# Side-chain replacements in a minibinder against an Actinokineospora membrane protein

Target, a membrane protein from Actinokineospora or possibly one domain of it: MMNLLVPTKPTSPPTAASRTGWGLGGAFFLAFGVFEMVEHGGTTWATGLIGALAPDIPLLFGFWGKGLAKSQLSPKVVPFYNATHHWLPPVLVIAWFSLMTETNDEAAPGFTLGVMWLAHIMVDRAFGYGPRNRAGFQRWQGDPA

Starting binder, 85 residues: DDDDDDDEEERERRRRREEALRRLFRIIVLAAALFQAFFQAAAADGDDDDGEAVLISAITFIIAALILLAMYRAVREAEEEEEEQ

Here is the predicted structure of the unmutated complex.
């Protein structure tokens, strides 16, 4: 049974319209997140940077494993990479800090983390990156030999 | 002293309204995030439609632009009120 974090179904290569849509949406979330970082400063700077950069931490471990092809992520890392690049966690973070906090100061660090995280994922989609298949390739690449 | 109390109460009411407005902005950003989430789920099922991609872009862009404009106007209104006092 396939885990929700490791999709196996191939996708079509991304179209220019799709990449433009993800890129424009991602750019606006990025700009909004940076605005929050500048407006609130302090802790919100740290959480904004964490949101923007931390989703790629699993890539640091993607070199373990023998016989990896070019552009192949280690299959052992795929579930972790896909988890940090899934759209649901950042949306839940945004929702929590939008709905369950009382003040702007309470909301801003977590809200900004979620917004920058979502922006990272959308920008990745604009460049053709998304959840990886079981073999460690982009789903639209299939399983190149 | 009565005048000072009234001024302080009015300033607190304005701050509460500003807090409420900024909370509304965050909820609107959440709505934009939820819209794009449906299209990410659809894209995960395999096939992109150029019509869907254009719709994603247009809705996200419009919502984000409206939010940024509203935030800019709210900051400008707060600054103008401070200058008048």
């Amino acid at each position: 049974m396939m885990n929700l974090l490791v999709p196996t179904k191939p996708t079509s290569p991304p179209t220019a319209a799709s990449r433009t849509g993800w890129g424009l949406g991602g750019a606006f979330f990025l700009a909004f997140g940076v605005f929050e970082m500048v407006e609130h400063g302090g802790t919100t700077w740290a959480t904004g940077l964490i949101g923007a950069l931390a989703p790629d931490i699993p890539l640091l471990f993607g070199f373990w494993g023998k016989g990896l092809a070019k552009s192949q992520l280690s299959p052992k890392v795929v579930p972790f990479y896909n988890a940090t690049h899934h759209w649901l966690p950042p949306v839940l973070v945004i929702a929590w800090f939008s709905l369950m906090t009382e003040t702007n100061d309470e909301a801003a660090p977590g809200f900004t983390l979620g917004v920058m995280w979502l922006a990272h994922i959308m920008v990745d989609r604009a460049f053709g990156y998304g959840p990886r298949n079981r073999a460690g390739f982009q789903r639209w690449q299939g399983d190149p030999a | 002293d009565d005048d000072d109390d009234d001024d302080e109460e009015e300033r607190e009411r304005r701050r509460r309204r500003e807090e409420a407005l900024r909370r509304l902005f965050r909820i609107i950003v959440l709505a934009a995030a939820l819209f794009q989430a449906f299209f990410q789920a659809a894209a995960a099922d395999g096939d992109d439609d150029d019509g869907e991609a254009v719709l994603i872009s247009a809705i996200t862009f419009i919502i984000a632009a409206l939010i940024l404009l509203a935030m800019y106007r709210a900051v400008r209104e707060a600054e103008e009120e401070e200058e008048e006092q």

The site is largely helical and hydrophobic. The binder's first helix runs from a polar patch around the target's Glu39 and Asn104, across its Phe29 and Phe111, to its Trp22 and Trp87. The second helix lies along the target's Gly21, Gly25 and Phe28. All structures and binding effects here are computed, and only experiments could confirm them.

Each design makes replacements in the reference, the best binder so far, and is compared with it. The starting binder is the first reference.

## 1. Glu19 and Arg22

Proline in place of Glu19, with asparagine in place of Arg22, gives a predicted loss of binding. Both sit in the first helix, where Glu19 hydrogen-bonds to the backbone of the target's Asn104 and Arg22 forms a salt bridge with the target's Glu39. No reliable bound structure emerges for the variant. Proline can distort a helix and asparagine cannot make a salt bridge, so either may contribute.

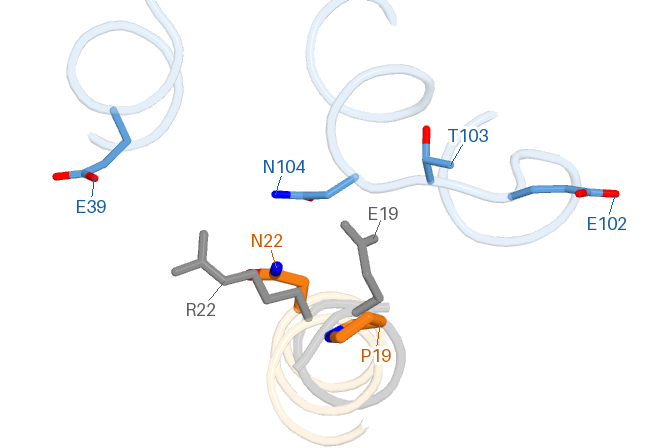
Pro19 and Asn22 near the target's Glu39, Thr103 and Asn104, with old side chains gray, new ones orange and target residues blue. Each close-up shows one of several predicted models, with close polar atoms joined by dashes; the description keeps to bonds found in a majority of the models.

## 2. Ala33 and Ser57

With isoleucine in place of Ala33 and tyrosine in place of Ser57, the predicted result is a loss. Ala33, in the first helix, touches the target's Phe29, while Ser57, in the second, faces the target's Gly21. The variant's placement is uncertain. A glycine lets helices approach closely, which may leave too little room for a tyrosine ring.

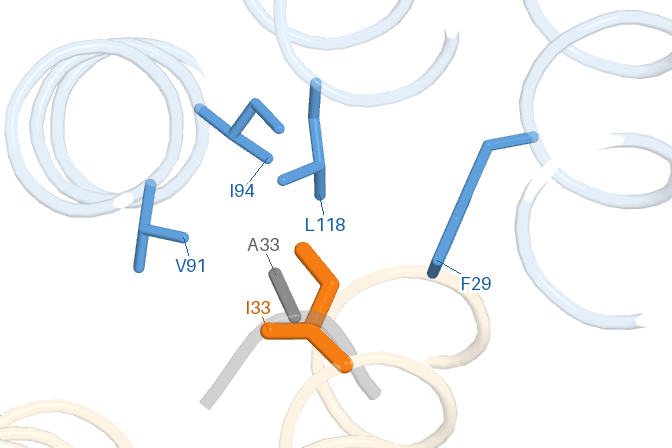
Isoleucine in place of Ala33, with the target's Phe29, Val91, Ile94 and Leu118.

## 3. Leu30, Ala64 and Ile67

Isoleucine in place of Leu30, valine in place of Ala64 and leucine in place of Ile67 bring a large predicted loss. Leu30 rests against the target's Ile94, Ala95, Ser98 and Leu99. On the second helix, Ala64 meets the target's Phe28 and Ile67 grazes its Phe32. All three positions stay hydrophobic, yet the model finds no dependable fit, so shape may matter: isoleucine and valine branch close to the backbone.

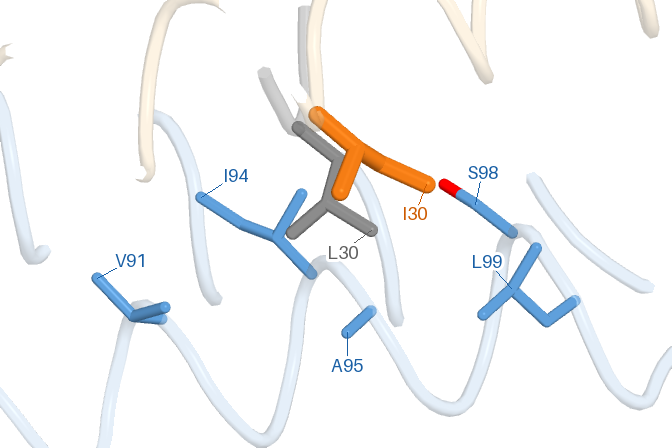
Isoleucine in place of Leu30, beside the target's Ile94, Ala95, Ser98 and Leu99.

## 4. Glu19 and Arg26

A large loss is predicted for leucine in place of Glu19 with tyrosine in place of Arg26. Both original side chains hydrogen-bond to the target's Asn104, and Arg26 also lies against its Ala107 and Phe111. The variant has no well-defined binding position. Leucine's side chain cannot hydrogen-bond, and a rigid tyrosine may not fit where the flexible arginine does.

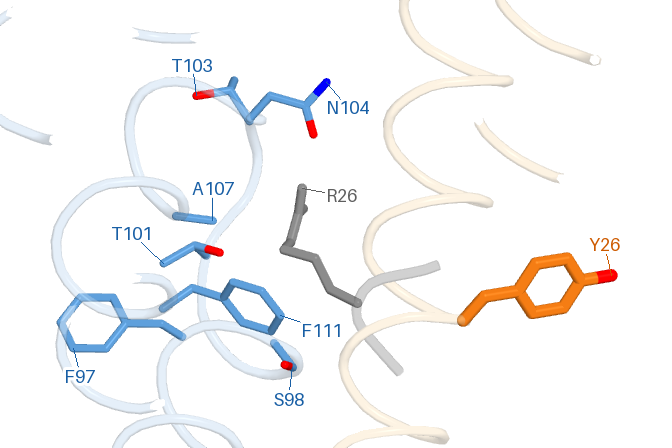
Tyrosine in place of Arg26, laid onto the reference pose near the target's Asn104, Ala107 and Phe111.

## 5. Glu19, Gln40 and Met71

Aspartate in place of Glu19, methionine in place of Gln40 and lysine in place of Met71 yield a predicted loss. Gln40, late in the first helix, lies against the target's Trp22 and Trp87, whereas Met71 makes no consistent contact. Aspartate keeps the charge at position 19 but shortens its reach. The new complex is too uncertain to show which change matters.

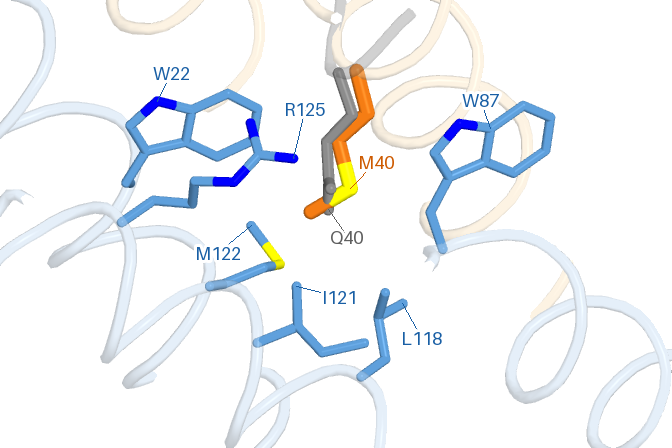
Methionine in place of Gln40, near the target's Trp22, Trp87 and Met122.

## 6. Arg22 and Ala33

Putting glutamate in place of Arg22 and phenylalanine in place of Ala33 causes a large predicted loss. No clear binding mode remains. Glutamate sets a negative charge where arginine pairs with the target's Glu39, making repulsion plausible. The new ring at position 33 may also crowd the target's Phe29.

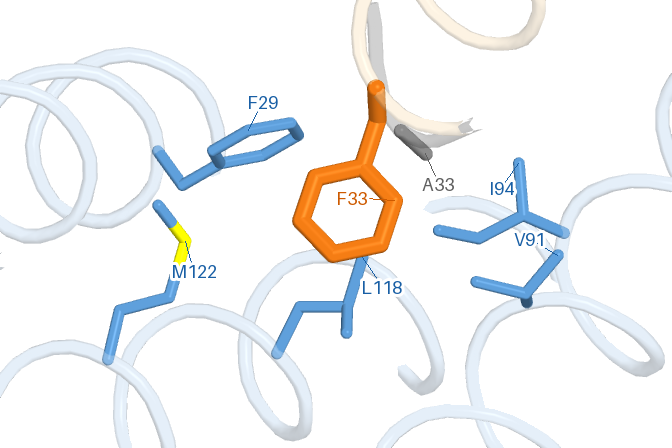
Phenylalanine in place of Ala33, among the target's Phe29, Val91, Ile94 and Leu118.

## 7. Phe25 and Ala37

Methionine in place of Phe25 and isoleucine in place of Ala37 produce a predicted gain, and this design becomes the reference. Position 25 has no consistent target contact before or after. Ile37 keeps alanine's contact with the target's Trp87 and offers the ring more nonpolar surface, a plausible but unisolated benefit. Elsewhere, the binder's Arg26 gains contact with the target's Ala108 and its Val54 with the target's Ala17, while some packing against the target's Asn104 and Ser98 disappears.

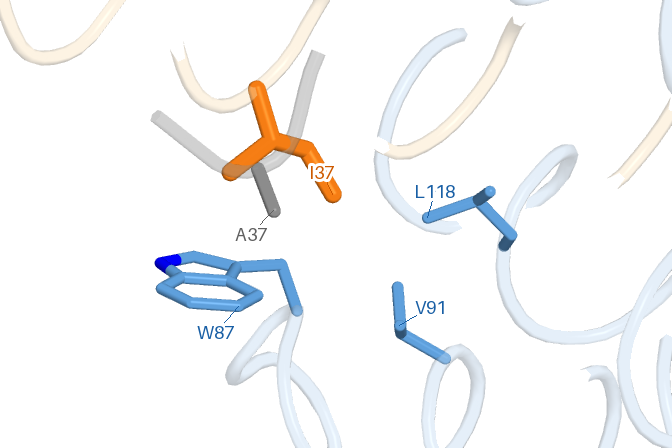
Isoleucine in place of Ala37, with the target's Trp87, Val91 and Leu118.

## 8. Arg26 and Phe61

For serine in place of Arg26 and valine in place of Phe61, the predicted loss is large. In the new reference, Arg26 forms a salt bridge with the target's Glu36 and reaches its Ser98, Asn104 and Phe111. Phe61, in the second helix, covers the target's Leu24, Gly25, Phe28 and Phe29. The variant cannot be placed reliably, perhaps because smaller side chains leave gaps under both helices.

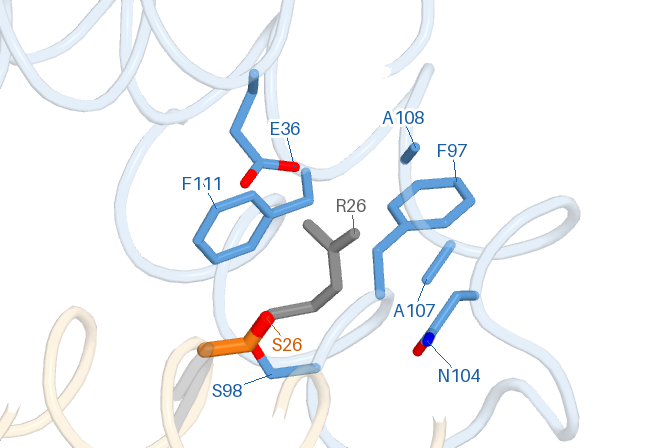
Serine in place of Arg26, near the target's Glu36, Ser98, Asn104 and Phe111.

## 9. Ala33 and Phe61

Arginine in place of Ala33, combined with leucine in place of Phe61, leads to a large predicted loss. The bound arrangement is unresolved. Arginine brings a charge to the nonpolar surface around the target's Phe29, where burial would probably be costly. Leucine lacks the flat ring that Phe61 lays over the target's Gly25 and neighboring phenylalanines.

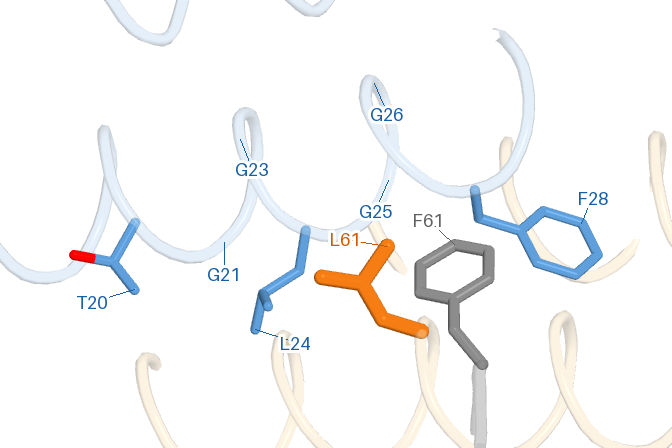
Leucine in place of Phe61, laid onto the reference pose by the target's Leu24, Gly25 and Phe28.

## 10. Arg22, Arg26 and Gln36

Phenylalanine in place of Arg22, histidine in place of Arg26 and asparagine in place of Gln36 give a predicted gain, and all three carry forward. Phe22 trades the salt bridge for packing against the target's Phe35, Glu39, His40 and Asn104. His26 hydrogen-bonds to the target's Glu36 and touches its Phe32 and Phe111. Asn36 loses glutamine's contacts with the target's Gly21 and Met122, while the binder's Arg23 adds hydrogen bonds to the target's Thr101 and Thr103.

Neither salt bridge is therefore indispensable in the model. Suitably shaped rings may compensate on this partly aromatic surface, although the credit belongs to the combination.

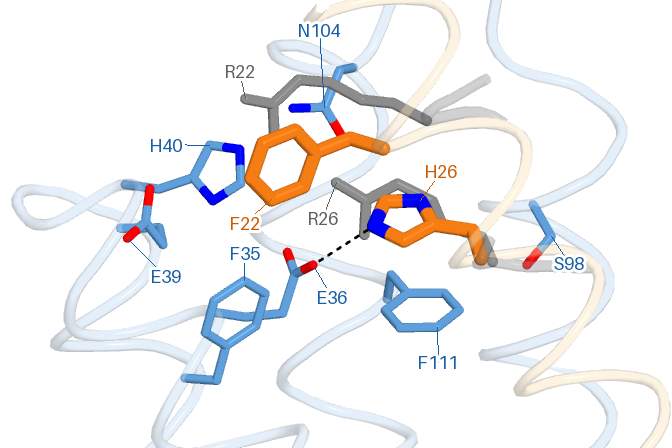
Phe22 and His26 as replacements for arginine, with the target's Phe35, Glu36, Glu39, His40 and Phe111.

## 11. Leu30 and Val54

A loss is predicted when the binder has valine in place of Leu30 and aspartate in place of Val54. Val30 still touches the target's Ile94 and Ala95 but exchanges its Leu99 for Phe111. Asp54, early in the second helix, keeps the target's Ala17, leaves its Thr20 and hydrogen-bonds to its Ser18 backbone. That bond may not repay the cost of partly burying a charge, or valine may fill the space at position 30 less well.

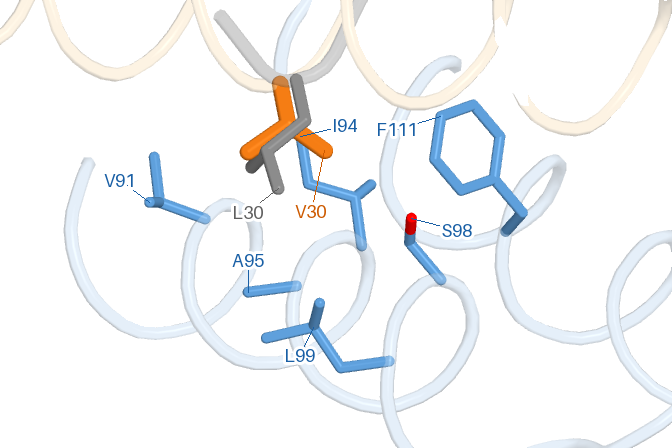
Valine in place of Leu30, near the target's Ile94, Ala95, Leu99 and Phe111.

## 12. Glu19 and Gln40

Leucine in place of Glu19 and tryptophan in place of Gln40 result in a large predicted loss. The variant settles into no trustworthy position. Leucine again removes the polar group facing the target's Asn104, and tryptophan may be too bulky where Gln40 meets the target's Trp22.

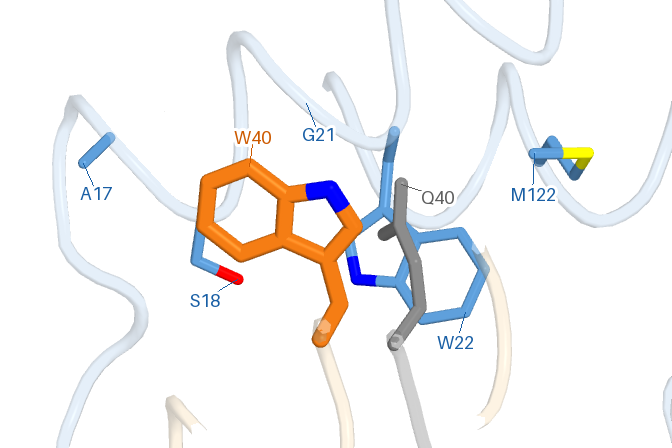
Tryptophan in place of Gln40, beside the target's Ser18, Gly21 and Trp22.

## 13. Leu68 and Tyr72

With lysine in place of Leu68 and leucine in place of Tyr72, a large predicted loss follows. Late in the second helix, Leu68 lies against the target's Phe28 and Phe32, while Tyr72 touches its Phe35 and hydrogen-bonds to its Glu39. The variant's binding mode is unclear, but lysine probably suits the rings poorly, and leucine has no hydroxyl to offer the glutamate.

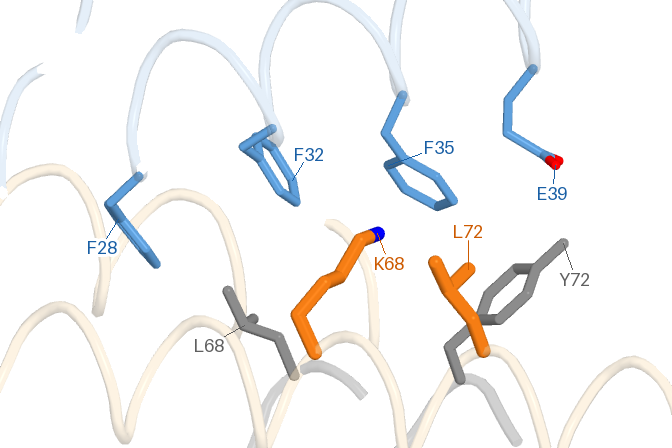
Lysine in place of Leu68 and leucine in place of Tyr72, laid onto the reference pose with the target's Phe28, Phe32, Phe35 and Glu39.

## 14. Ala33 and Asn36

Leucine in place of Ala33 and methionine in place of Asn36 bring a predicted gain, making this the reference. Where alanine touches only the target's Phe29, leucine also reaches its Val91, Ile94 and Leu118. Met36 brushes the target's Trp22 and Met122. In the binder's loop, Asp47 gains a salt bridge with the target's Arg139 and Asp48 a hydrogen bond to the target's Ser12, though Leu30 loses the target's Ile94.

Leu33 appears to fill a hydrophobic pocket. The earlier isoleucine and phenylalanine may have the wrong shape for it, but their accompanying replacements could also explain those losses.

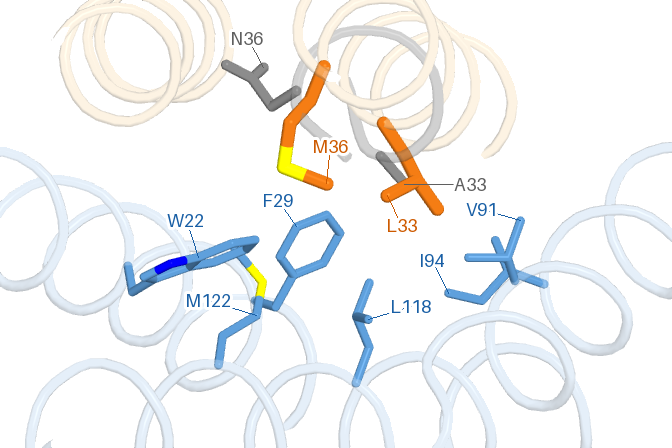
Leucine in place of Ala33 and methionine in place of Asn36, with the target's Trp22, Phe29, Val91, Ile94, Leu118 and Met122.

## 15. Glu19 and Asp49

The prediction for proline in place of Glu19 and asparagine in place of Asp49 is a large loss. Asp49, in the loop, hydrogen-bonds to the target's Ser18 and Trp22, and neutral asparagine may accept such bonds less strongly. Proline may disturb the helix beside the target's Asn104. Without a dependable structure, both explanations remain tentative.

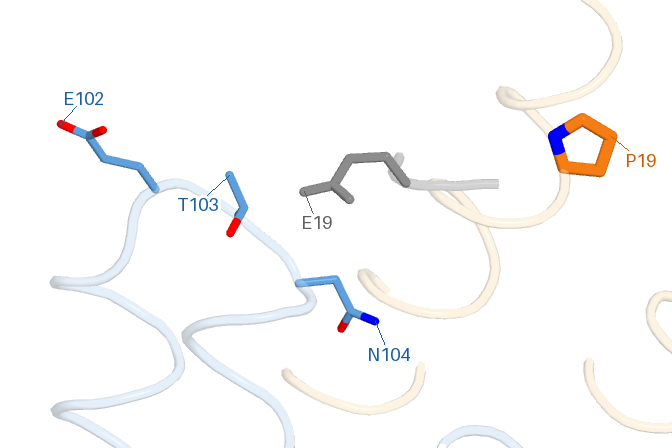
Proline in place of Glu19, laid onto the reference pose near the target's Glu102, Thr103 and Asn104.

## 16. Leu33 and Ser57

Alanine in place of Leu33, together with valine in place of Ser57, gives a large predicted loss. Ala33 retains only the target's Phe29, giving up its Val91, Ile94 and Leu118. Ser57 has no consistent contact in this reference, whereas valine touches the target's Leu24. The loop's salt bridge to the target's Arg139 also disappears. Emptying the pocket is a plausible cause, but valine may share responsibility.

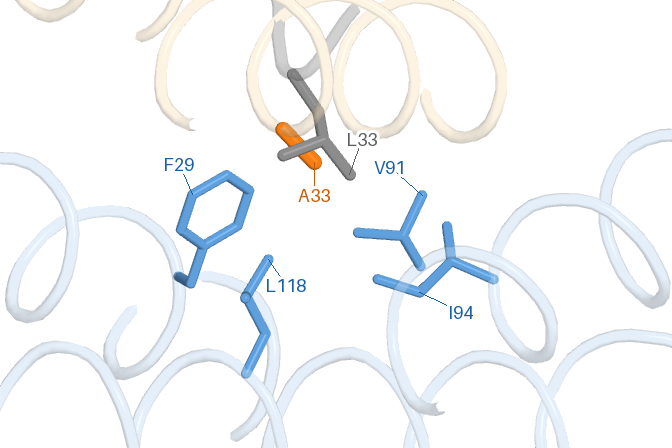
Alanine in place of Leu33, with the target's Phe29, Val91, Ile94 and Leu118.

## 17. Arg23 and Gly51

Glutamate in place of Arg23 and methionine in place of Gly51 incur a large predicted loss. Arg23 hydrogen-bonds to the backbone of the target's Thr101 and Thr103, and glutamate cannot donate such bonds from its side chain. Gly51, at the start of the second helix, skims the target's Thr15, Ala17 and Ser18, where methionine may not fit. The variant's position is poorly determined.

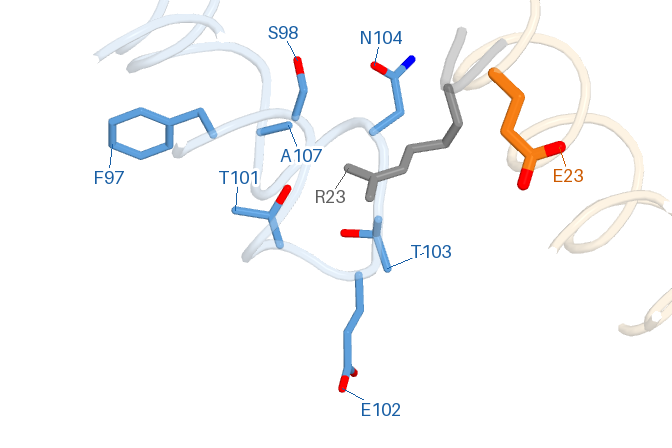
Glutamate in place of Arg23, near the target's Thr101, Glu102, Thr103 and Asn104.

## 18. Ser57 and Glu83

A large loss is predicted with valine in place of Ser57 and alanine in place of Glu83. Neither second-helix residue has a consistent target contact in the reference, and the variant yields no reliable complex. The contacts do not explain this result.

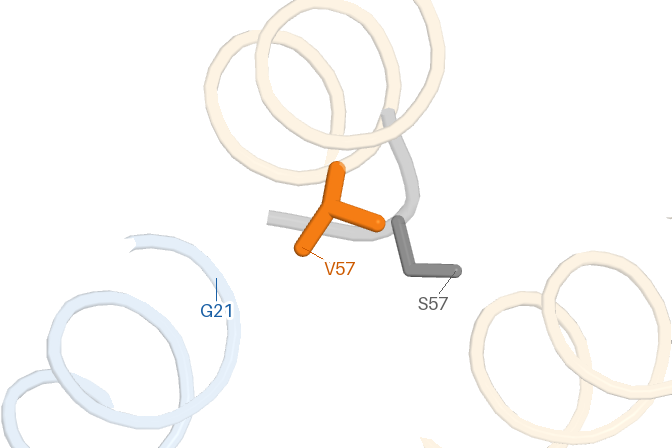
Valine in place of Ser57, with the target's Gly21.

## 19. Glu19 and Ser57

Aspartate in place of Glu19 and valine in place of Ser57 produce a large predicted loss. Asp19 preserves glutamate's contacts with the target's Thr103 and Asn104, including the hydrogen bond, and Val57 just grazes the target's Gly21. Elsewhere, the binder's Phe22 loses the target's His40 and the loop loses its Arg139 salt bridge, as in design 16. Every design containing Val57 shows a large predicted loss, suggesting that it hinders the close approach of the helices, although it is never tested alone.

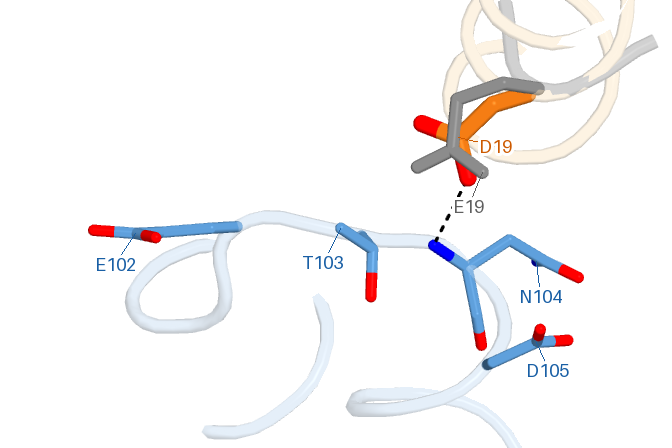
Aspartate in place of Glu19, beside the target's Thr103, Asn104 and Asp105.

## What the predictions favor

The best binder is design 14: DDDDDDDEEERERRRRREEALFRLMHIIVLAALLFMIFFQAAAADGDDDDGEAVLISAITFIIAALILLAMYRAVREAEEEEEEQ

It carries Phe22, Met25, His26, Leu33, Met36 and Ile37. It shows a large predicted gain over the starting binder, and its modelled interface is well defined.

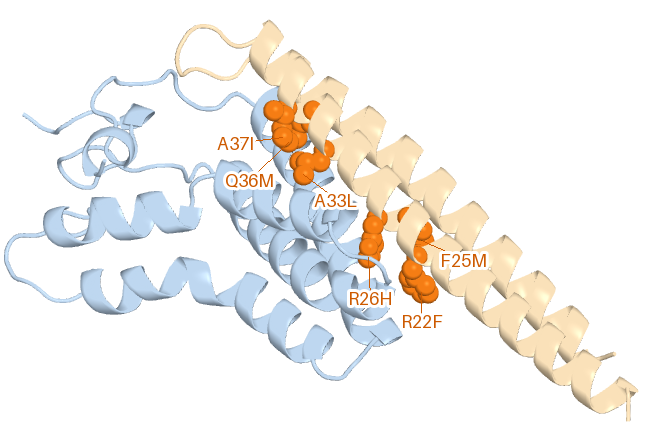
The final complex, with the target pale blue, the binder pale orange and side chains that differ from the start as orange spheres.

The predictions favor a continuous hydrophobic face. On the binder's first helix, Val29, Leu30, Leu33 and Ile37 cover the surface formed by the target's Phe29, Trp87, Val91, Ile94, Leu99 and Leu118, and Met25 now meets the target's Phe32 and Phe35. On the second, Phe61 and Leu68 lie against the target's Phe28, with a small residue preferred at binder position 57.

Where the target mixes rings and acids, the favored binder residues are Phe22, His26 and Tyr72, the last two hydrogen-bonding to the target's Glu36 and Glu39 respectively. Polar residues hold the edges: Glu19 and Arg23 against the target's Thr101 to Asn104, and the loop aspartates against its Ser12, Ser18, Trp22 and Arg139.

Because replacements always come in groups, the cautions are inferences. The predictions argue against charges on the hydrophobic face, acids at binder positions 22 and 23, replacing Glu19, shrinking Leu33 or Phe61, branching near the backbone at position 30, and adding bulk opposite the target's Gly21.